# Reading an interface through its side chains: a minibinder for phage T2 thioredoxin

The target is thioredoxin from Enterobacteria phage T2; the sequence shown may be one domain of it.

Target sequence: MVAMISPPVNWDSVMVMVERRERASKNVPNCPECGTEQVQLVHWQTSNLRYKCRHCKHRFDREENDKA

Starting binder sequence: SSFGEGLGFSEEEIEEIEKIFDEMLEELKREGLPEYYDRLSNFKSWIISDLKDDDLDAEEKDSLVEPIKELGELSGHAKRIDRVIERYLKARS

Computed backbone of the complex, before any changes:
């Protein structure tokens, strides 16, 4: 006998979470020190995104809230 | 006493997170949602890669806690995820 009481996954909500990370990946800036495109997003928990250059190891921040 | 400081999430913790992702992917396959499957699969790869990445410092590893907890809540696996997170945070302290 199988008695399954599981609420269905809300896939739209899952995809909202996924989309936030996808968007951050599309707008990764070049390293301001050496200009390389080899930059990794390493902190995206707040509106202040943090990046690390894979080439020169420089860490830098960008504000996500720039509308103007 | 020995202590593996700076390593981040343990192999056991990462494996449990990966298993939850795989269960979600199997559900997406069963429901016939291939676009969502592809997007979640890419997201899984990103998260697992960061969990294993020795170049991230402790604060950067800690930043993964919130998205992983959100995954647990949204997937119906909150208890499993909370246990993993508790183990991670206890080992750091």
């Amino acid at each position: 006998m199988v008695a399954m009481i599981s609420p269905p996954v809300n896939w739209d909500s899952v995809m909202v979470m996924v989309e936030r990370r996808e968007r951050a990946s599309k707008n990764v800036p070049n390293c301001p020190e050496c200009g390389t495109e080899q930059v990794q997003l390493v902190h995206w928990q707040t509106s202040n995104l943090r990046y690390k250059c894979r080439h020169c190891k420089h860490r830098f921040d960008r504000e996500e809230n720039d509308k103007a | 006493s020995s202590f593996g400081e700076g390593l981040g999430f343990s192999e056991e913790e990462i494996e449990e997170i990966e298993k939850i992702f795989d269960e979600m992917l199997e559900e997406l396959k069963r429901e016939g949602l291939p676009e969502y499957y592809d997007r979640l699969s890419n997201f899984k790869s990103w998260i697992i890669s960061d969990l294993k990445d020795d170049d991230l410092d402790a604060e950067e590893k800690d930043s993964l806690v919130e998205p992983i907890k959100e995954l647990g809540e949204l997937s119906g696996h909150a208890k499993r995820i909370d246990r993993v997170i508790e183990r991670y945070l206890k080992a750091r302290s």

Every structure and every binding outcome described here is computed, and nothing has been measured in the laboratory.

## p.Arg39Val

Here p.Arg39Val is predicted to lower binding by a large margin relative to the parent sequence, meaning the best design so far, which at this point is the starting binder. The parent sequence therefore stays as it is.

Position 39 lies in the binder's second helix. The original arginine rests against the target's Met15 and Glu22 and forms a salt bridge with Glu22. Valine still touches Met15 and gains Val18, but it has no charge to offer Glu22. Elsewhere, binder Asp53 loses its hydrogen bond to the target's Gln40, and binder Glu66 loses its contact with Gln45. A likely reason for the drop is that a little extra greasy contact does not repay the lost charge pairing.

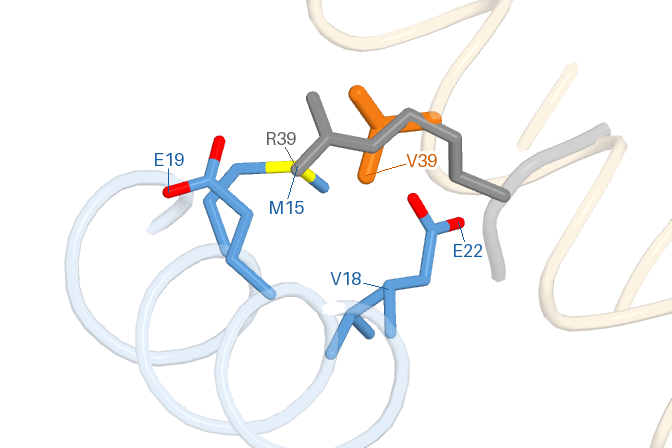
Close-up of p.Arg39Val, with the old side chain in gray, the new one in orange and the target's Met15, Val18, Glu19 and Glu22 in blue. Throughout, dashed lines are the polar contacts of just the one model drawn; the text follows the consensus of the predictions, so the two can differ.

## p.Phe43Tyr

As a variant of the parent sequence, p.Phe43Tyr is predicted to be a stronger binder of the target. The replacement is kept, and Tyr43 belongs to the parent sequence from here on.

Position 43 is also in the second helix, facing the target's Met17, Val18 and Arg21. Phenylalanine touches all three, and so does tyrosine. The new side chain is still a flat aromatic ring, now with a polar hydroxyl group. Around it, binder Glu70 gains a hydrogen bond to the target's Gln45, while binder Glu60 loses its contact with Val42. The hydroxyl may suit a site that mixes greasy residues with a charged arginine, but the contacts at position 43 itself do not change, so they leave the gain largely unexplained.

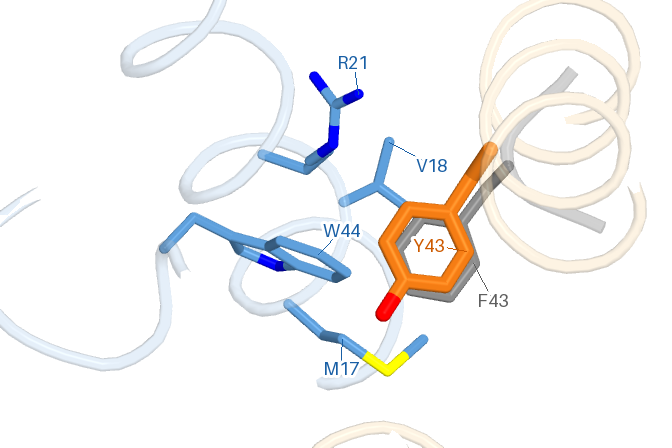
Close-up of p.Phe43Tyr beside the target's Met17, Val18, Arg21 and Trp44.

## p.Tyr36Ile + p.Ser63Asn

Affinity after p.Tyr36Ile + p.Ser63Asn is predicted to stand far below that of the parent sequence. Neither replacement is carried forward.

Tyr36, in the second helix, lies against the target's Trp11 and Met15 and hydrogen-bonds to Asp12. Isoleucine keeps only the contact with Trp11. Ser63, in the third helix, uses its side chain to hydrogen-bond to the backbone of Val42; asparagine instead touches His43 and makes a hydrogen bond to Gln45 through its own backbone. Binder Met24 and Glu27, in the first helix, also lose their contacts with Trp11, and Met24 loses Val14 as well. New contacts appear too, including a salt bridge from binder Arg39 to Glu19, without rescuing the design.

Isoleucine has no polar group with which to answer Asp12, which may account for part of the loss. Since the two replacements come together, the result cannot be assigned to either one.

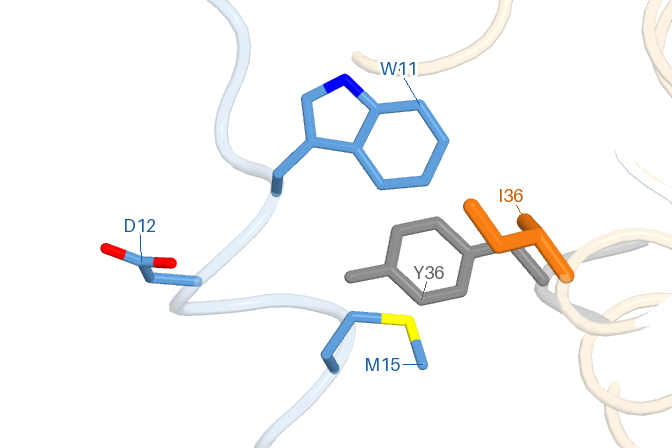
Close-up of p.Tyr36Ile beside the target's Trp11, Asp12 and Met15.

## p.Asp50Asn + p.Glu66Arg

Next to the parent sequence, the p.Asp50Asn + p.Glu66Arg variant is predicted to bind the target worse. The parent sequence keeps Asp50 and Glu66.

Asp50 sits in the second helix and hydrogen-bonds to the target's Gln40, as asparagine does after it. Glu66, in the third helix, rests against Gln45, and arginine does the same. The direct contacts thus look almost untouched. At the edges, binder Trp46 loses Glu22 and binder Leu64 loses Trp44, while binder Arg39 regains contact with Glu22 and Tyr43 reaches Trp44.

What does change is charge: the binder gives up two acidic groups and gains a basic one, facing a target surface that carries several arginines and lysines. That is a plausible cause, though the pair leaves open which position matters more.

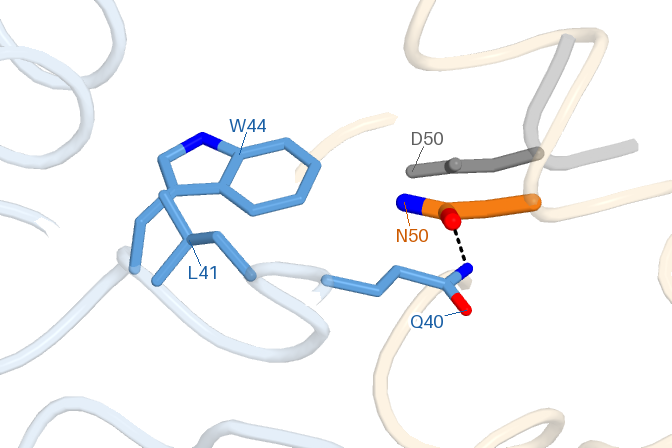
Close-up of p.Asp50Asn beside the target's Gln40, Leu41 and Trp44.

## p.Tyr36Arg

Under p.Tyr36Arg, affinity for the target is predicted to hold steady. With no gain to keep, Tyr36 remains in the parent sequence.

This is the second-helix position that faces Trp11, Asp12 and Met15 on the target. Arginine replaces tyrosine's hydrogen bond to Asp12 with a salt bridge and still lies against Met15, but it gives up Trp11. Two neighboring binder residues also let go of Trp11: Glu31 loses its hydrogen bond and Leu33 its packing. The likely explanation is a trade, in which a favorable pairing of opposite charges offsets the weaker hold on the tryptophan.

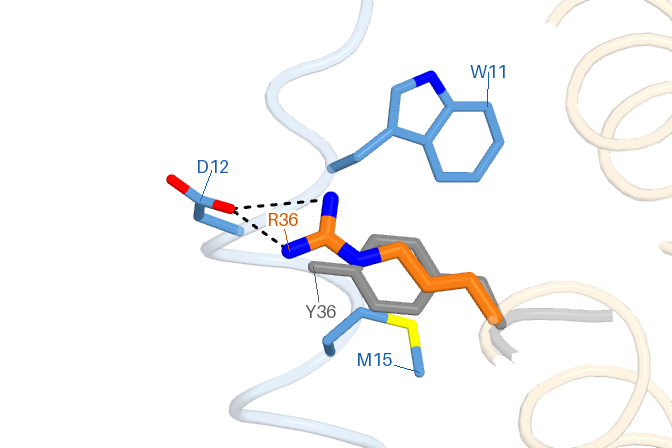
Close-up of p.Tyr36Arg beside the target's Trp11, Asp12 and Met15.

## p.Trp46Asp + p.Asp55Asn

Adding p.Trp46Asp + p.Asp55Asn to the binder should, by prediction, make binding tighter. Both replacements join the parent sequence.

Trp46, in the second helix, lies against the target's Arg21 and Glu22. Aspartate loses Glu22 but keeps Arg21 and forms a salt bridge with it. Binder Asp50 also turns to Arg21, forming a salt bridge there and giving up its hydrogen bond to Gln40.

Position 55 is in the loop before the third helix. Aspartate there pairs with the target's Lys57, and its backbone hydrogen-bonds to Lys52. Asparagine keeps that backbone bond, hydrogen-bonds to both Gln40 and Lys57, and touches Arg54. A small polar residue probably suits the charged surroundings of position 46 better than a large greasy ring does, but the gain belongs to the pair.

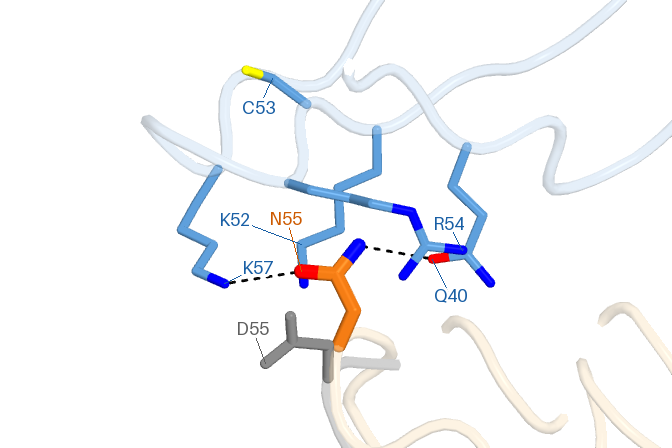
Close-up of p.Asp55Asn beside the target's Gln40, Lys52, Cys53, Arg54 and Lys57.

## p.Leu28Met + p.Leu71Arg

Here p.Leu28Met + p.Leu71Arg is predicted to lower binding by a large margin. The parent sequence keeps both leucines.

Leu28, in the first helix, lies against the target's Trp11, and methionine does likewise. Leu71, in the third helix, only just reaches Met17; arginine makes fuller contact with Met17 and adds Ser13. More contact at the replaced position does not mean a better design, however. Binder Tyr36 loses both Trp11 and its hydrogen bond to Asp12, and Asp53 loses its hydrogen bond to Gln40.

A bulky charged side chain beside greasy Met17 may be costly, but the two replacements are not separated, so this remains a suspicion.

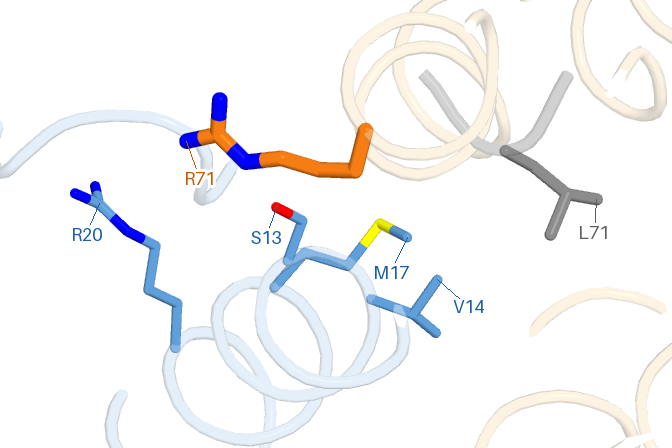
Close-up of p.Leu71Arg beside the target's Ser13, Val14, Met17 and Arg20, with the old binder laid onto the new pose.

## p.Leu56Tyr

As a variant of the parent sequence, p.Leu56Tyr is predicted to be an equally effective binder of the target. The parent sequence retains leucine.

Position 56 is in the loop leading to the third helix, where leucine lies against the target's Gln40 and Val42. Tyrosine keeps both contacts and adds a hydrogen bond from its side chain to the backbone of Leu41. Binder Asp57 also gains a salt bridge with Lys52. On paper this is a richer interface, yet no benefit is predicted, and the contacts do not say why.

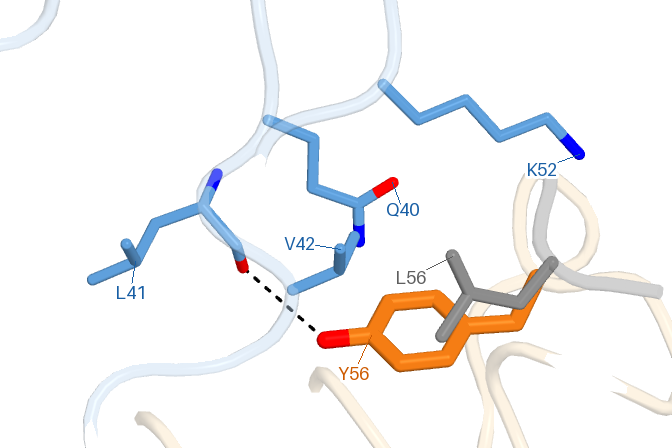
Close-up of p.Leu56Tyr beside the target's Gln40, Leu41, Val42 and Lys52.

## p.Glu60Asp

Affinity after p.Glu60Asp is predicted to stand level with that of the parent sequence, which keeps its glutamate.

Glu60, in the third helix, forms salt bridges with the target's Lys52 and Arg59 and also touches Val42. Aspartate carries the same charge on a shorter side chain. It holds both salt bridges but loses Val42. Nearby, the side chain of binder Ser63 exchanges its hydrogen bond to the backbone of Val42 for one to Arg50. Keeping the negative charge between two basic residues is probably what keeps the design level.

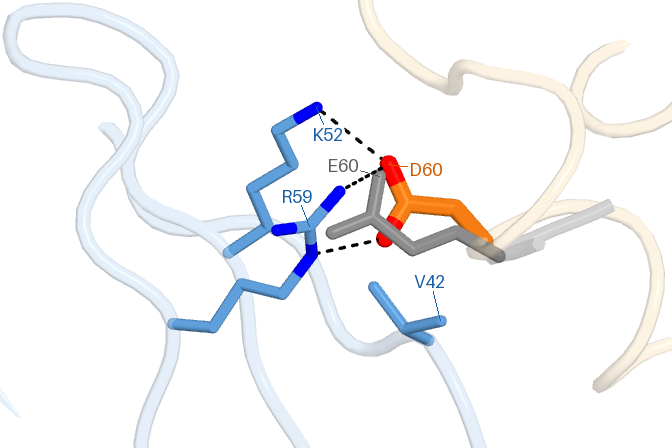
Close-up of p.Glu60Asp beside the target's Val42, Lys52 and Arg59.

## p.Glu31Ala + p.Leu56Ile

Next to the parent sequence, the p.Glu31Ala + p.Leu56Ile variant is predicted to bind the target worse. Neither replacement is kept.

Glu31, near the end of the first helix, hydrogen-bonds to the target's Trp11; alanine makes no lasting contact. In the loop, isoleucine at position 56 still meets Gln40 but loses Val42. The neighboring loop residues suffer too: Asp53 and Asn55 each lose a hydrogen bond to Gln40, and Asn55 loses its backbone bond to Lys52. New salt bridges from binder Asp57 to Lys52 and Glu59 to Arg59 do not make up the difference.

Losing several polar contacts at once fits the decline. The Glu31 bond alone is a doubtful culprit, since it also disappears with p.Tyr36Arg, which holds level.

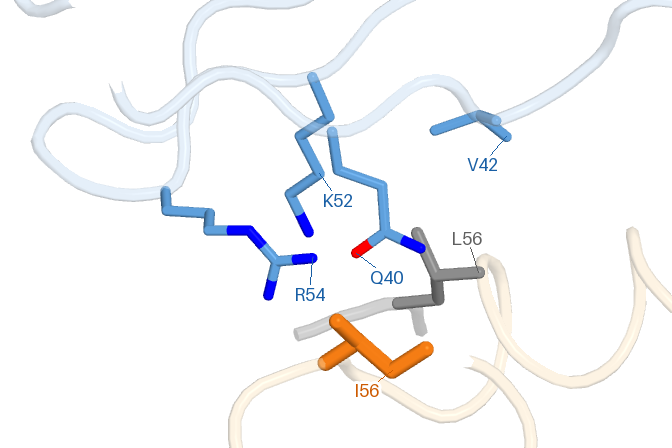
Close-up of p.Leu56Ile beside the target's Gln40, Val42, Lys52 and Arg54.

## p.Tyr43Arg

Under p.Tyr43Arg, affinity for the target is predicted to go down sharply. Tyr43 stays in the parent sequence.

Tyrosine at this second-helix position touches the target's Met17, Val18 and Arg21. Arginine loses Met17, gains Trp44, and places its positive charge close to that of Arg21. Binder Asp50 also loses its salt bridge with Arg21, though it regains a hydrogen bond to Gln40. Repulsion between like charges, along with the loss of the aromatic ring, is the probable reason.

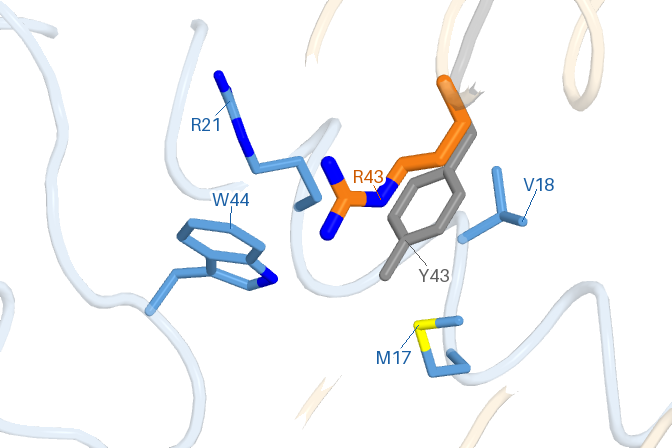
Close-up of p.Tyr43Arg beside the target's Met17, Val18, Arg21 and Trp44.

## p.Ser63Pro

Adding p.Ser63Pro to the binder should, by prediction, make binding no different. Serine remains in the parent sequence.

In the third helix, Ser63 touches the target's His43 and hydrogen-bonds through its side chain to the backbone of Val42. Proline keeps the first contact and cannot make the second, because its side chain has no polar group. The level outcome suggests that this hydrogen bond contributes little.

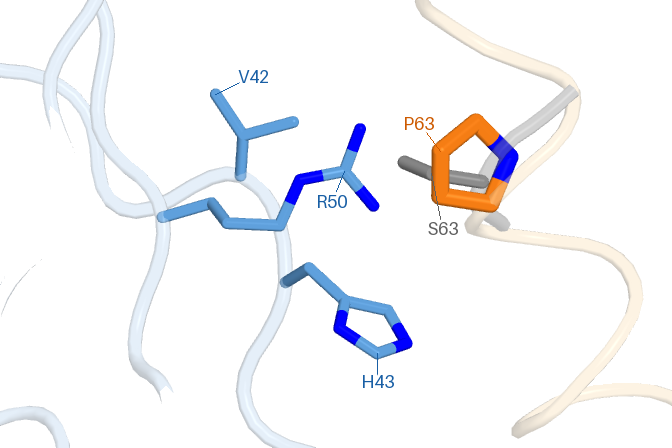
Close-up of p.Ser63Pro beside the target's Val42, His43 and Arg50.

## p.Tyr43Phe

Here p.Tyr43Phe is predicted to lower binding, so tyrosine is retained.

This replacement restores the starting residue in a binder that now also carries Asp46 and Asn55. Phenylalanine touches the same Met17, Val18 and Arg21 on the target, and binder Asp50 even gains a hydrogen bond to Gln40. The contact pattern again fails to explain the difference. Still, the preference for tyrosine's hydroxyl now appears in two backgrounds, which makes it more credible as a prediction.

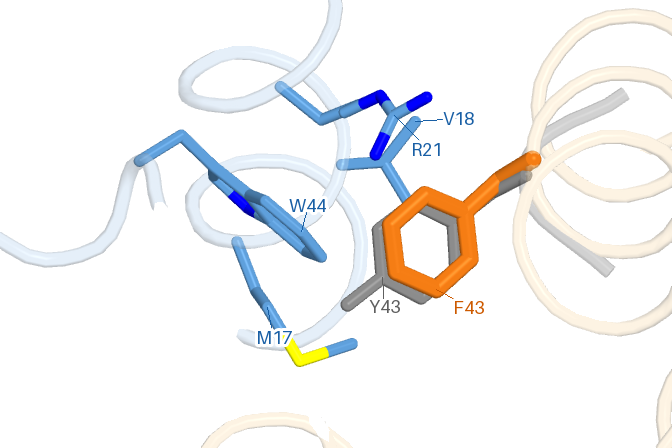
Close-up of p.Tyr43Phe beside the target's Met17, Val18, Arg21 and Trp44.

## p.Leu33Met + p.Tyr36Arg

As a variant of the parent sequence, p.Leu33Met + p.Tyr36Arg is predicted to be an equally effective binder of the target. Neither replacement is adopted.

Leu33, in the loop after the first helix, lies against the target's Trp11, whereas methionine hardly reaches it. Arg36 compensates in part: it touches Trp11 and Met15 and forms a salt bridge with Asp12. As before, the opposite charge facing Asp12 probably makes arginine an acceptable substitute for tyrosine.

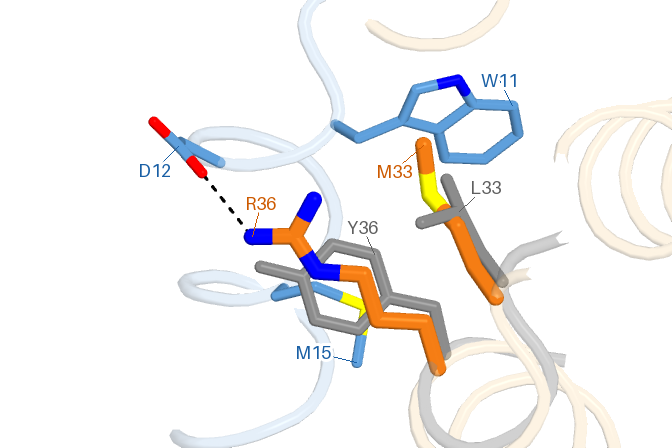
Close-up of p.Leu33Met + p.Tyr36Arg beside the target's Trp11, Asp12 and Met15.

## p.Arg39Tyr

Affinity after p.Arg39Tyr is predicted to stand far below that of the parent sequence, which keeps its arginine.

Arg39 touches the target's Met15 and forms a salt bridge with Glu22. Tyrosine touches Met15, Val18 and Glu22, so it covers more residues, but it brings no positive charge. In the first helix, Met24 loses Trp11 and Val14, and Glu27 loses Trp11. As with valine, the missing charge opposite Glu22 is the simplest explanation.

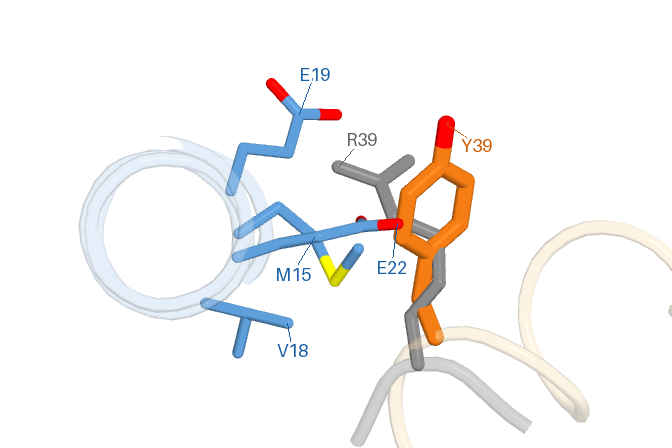
Close-up of p.Arg39Tyr beside the target's Met15, Val18, Glu19 and Glu22.

## p.Asp46Asn

Next to the parent sequence, the p.Asp46Asn variant is predicted to bind the target equally well. Aspartate stays.

Asp46 touches the target's Arg21 and forms a salt bridge with it. Asparagine keeps the contact without the charge. The salt bridge therefore seems dispensable, perhaps because a small polar side chain is enough here.

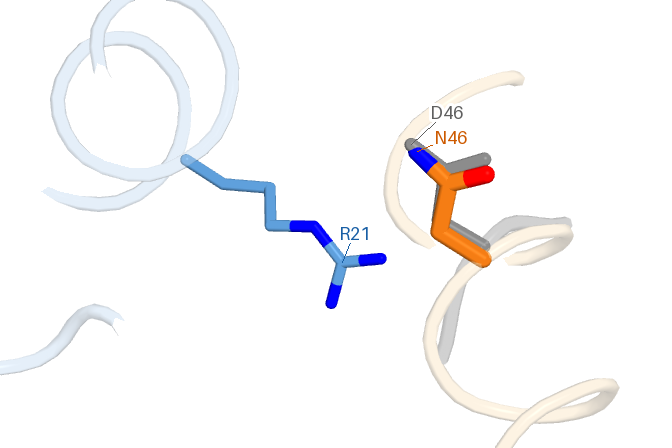
Close-up of p.Asp46Asn beside the target's Arg21.

## The best design

The best design is the starting binder with p.Phe43Tyr + p.Trp46Asp + p.Asp55Asn. It is predicted to bind far better than the starting binder, and its modelled interface is confident.

Final binder sequence: SSFGEGLGFSEEEIEEIEKIFDEMLEELKREGLPEYYDRLSNYKSDIISDLKDDNLDAEEKDSLVEPIKELGELSGHAKRIDRVIERYLKARS

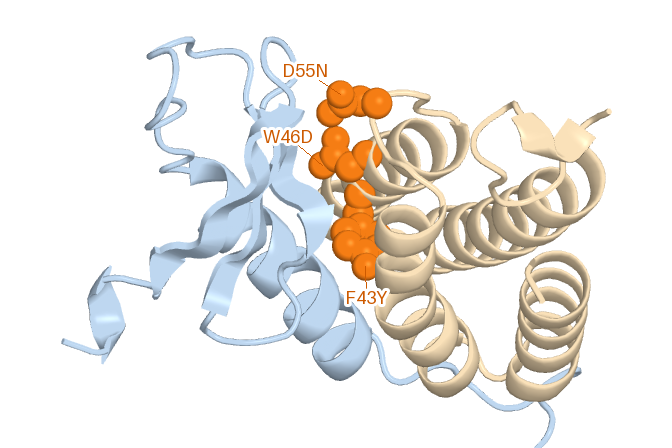
The whole final complex, with the target in pale blue, the binder in pale orange and the side chains that differ from the start shown as orange spheres.

## What this target wants from a binder

The predictions favor a second helix whose side chains are matched closely to the target's first helical stretch. Position 39 needs arginine opposite Glu22; both uncharged substitutes fall far behind, even though they make greasy contacts. Position 43 needs an aromatic ring, preferably tyrosine, and a positive charge beside Arg21 should be avoided. Position 36 accepts tyrosine or arginine, both of which can engage Asp12. Isoleucine looks unsuitable there, though it was tried only alongside p.Ser63Asn.

At position 46, a small polar residue seems to serve well, charged or not. Asparagine at position 55 is favored only as part of the pair with p.Trp46Asp, so its own share is unknown.

Along the loop and third helix, acidic side chains suit the target's basic patch. Position 60 works with either acid facing Lys52 and Arg59. Removing negative charge at positions 50 and 66 together is unfavorable. Position 63 is tolerant, as proline shows, and position 56 accepts leucine or tyrosine; isoleucine there is in doubt because it came with the loss of Glu31.

Around Trp11, the binder's Met24, Glu27, Leu28 and Leu33 form a largely greasy cradle that is worth preserving, although none of them was tested alone. Arginine at position 71 is best avoided until it has been separated from p.Leu28Met. The broader lesson is that counting contacts is not enough: several replacements that touch more of the target are predicted to bind no better, or much worse, while matched charge and polarity are the more useful guide.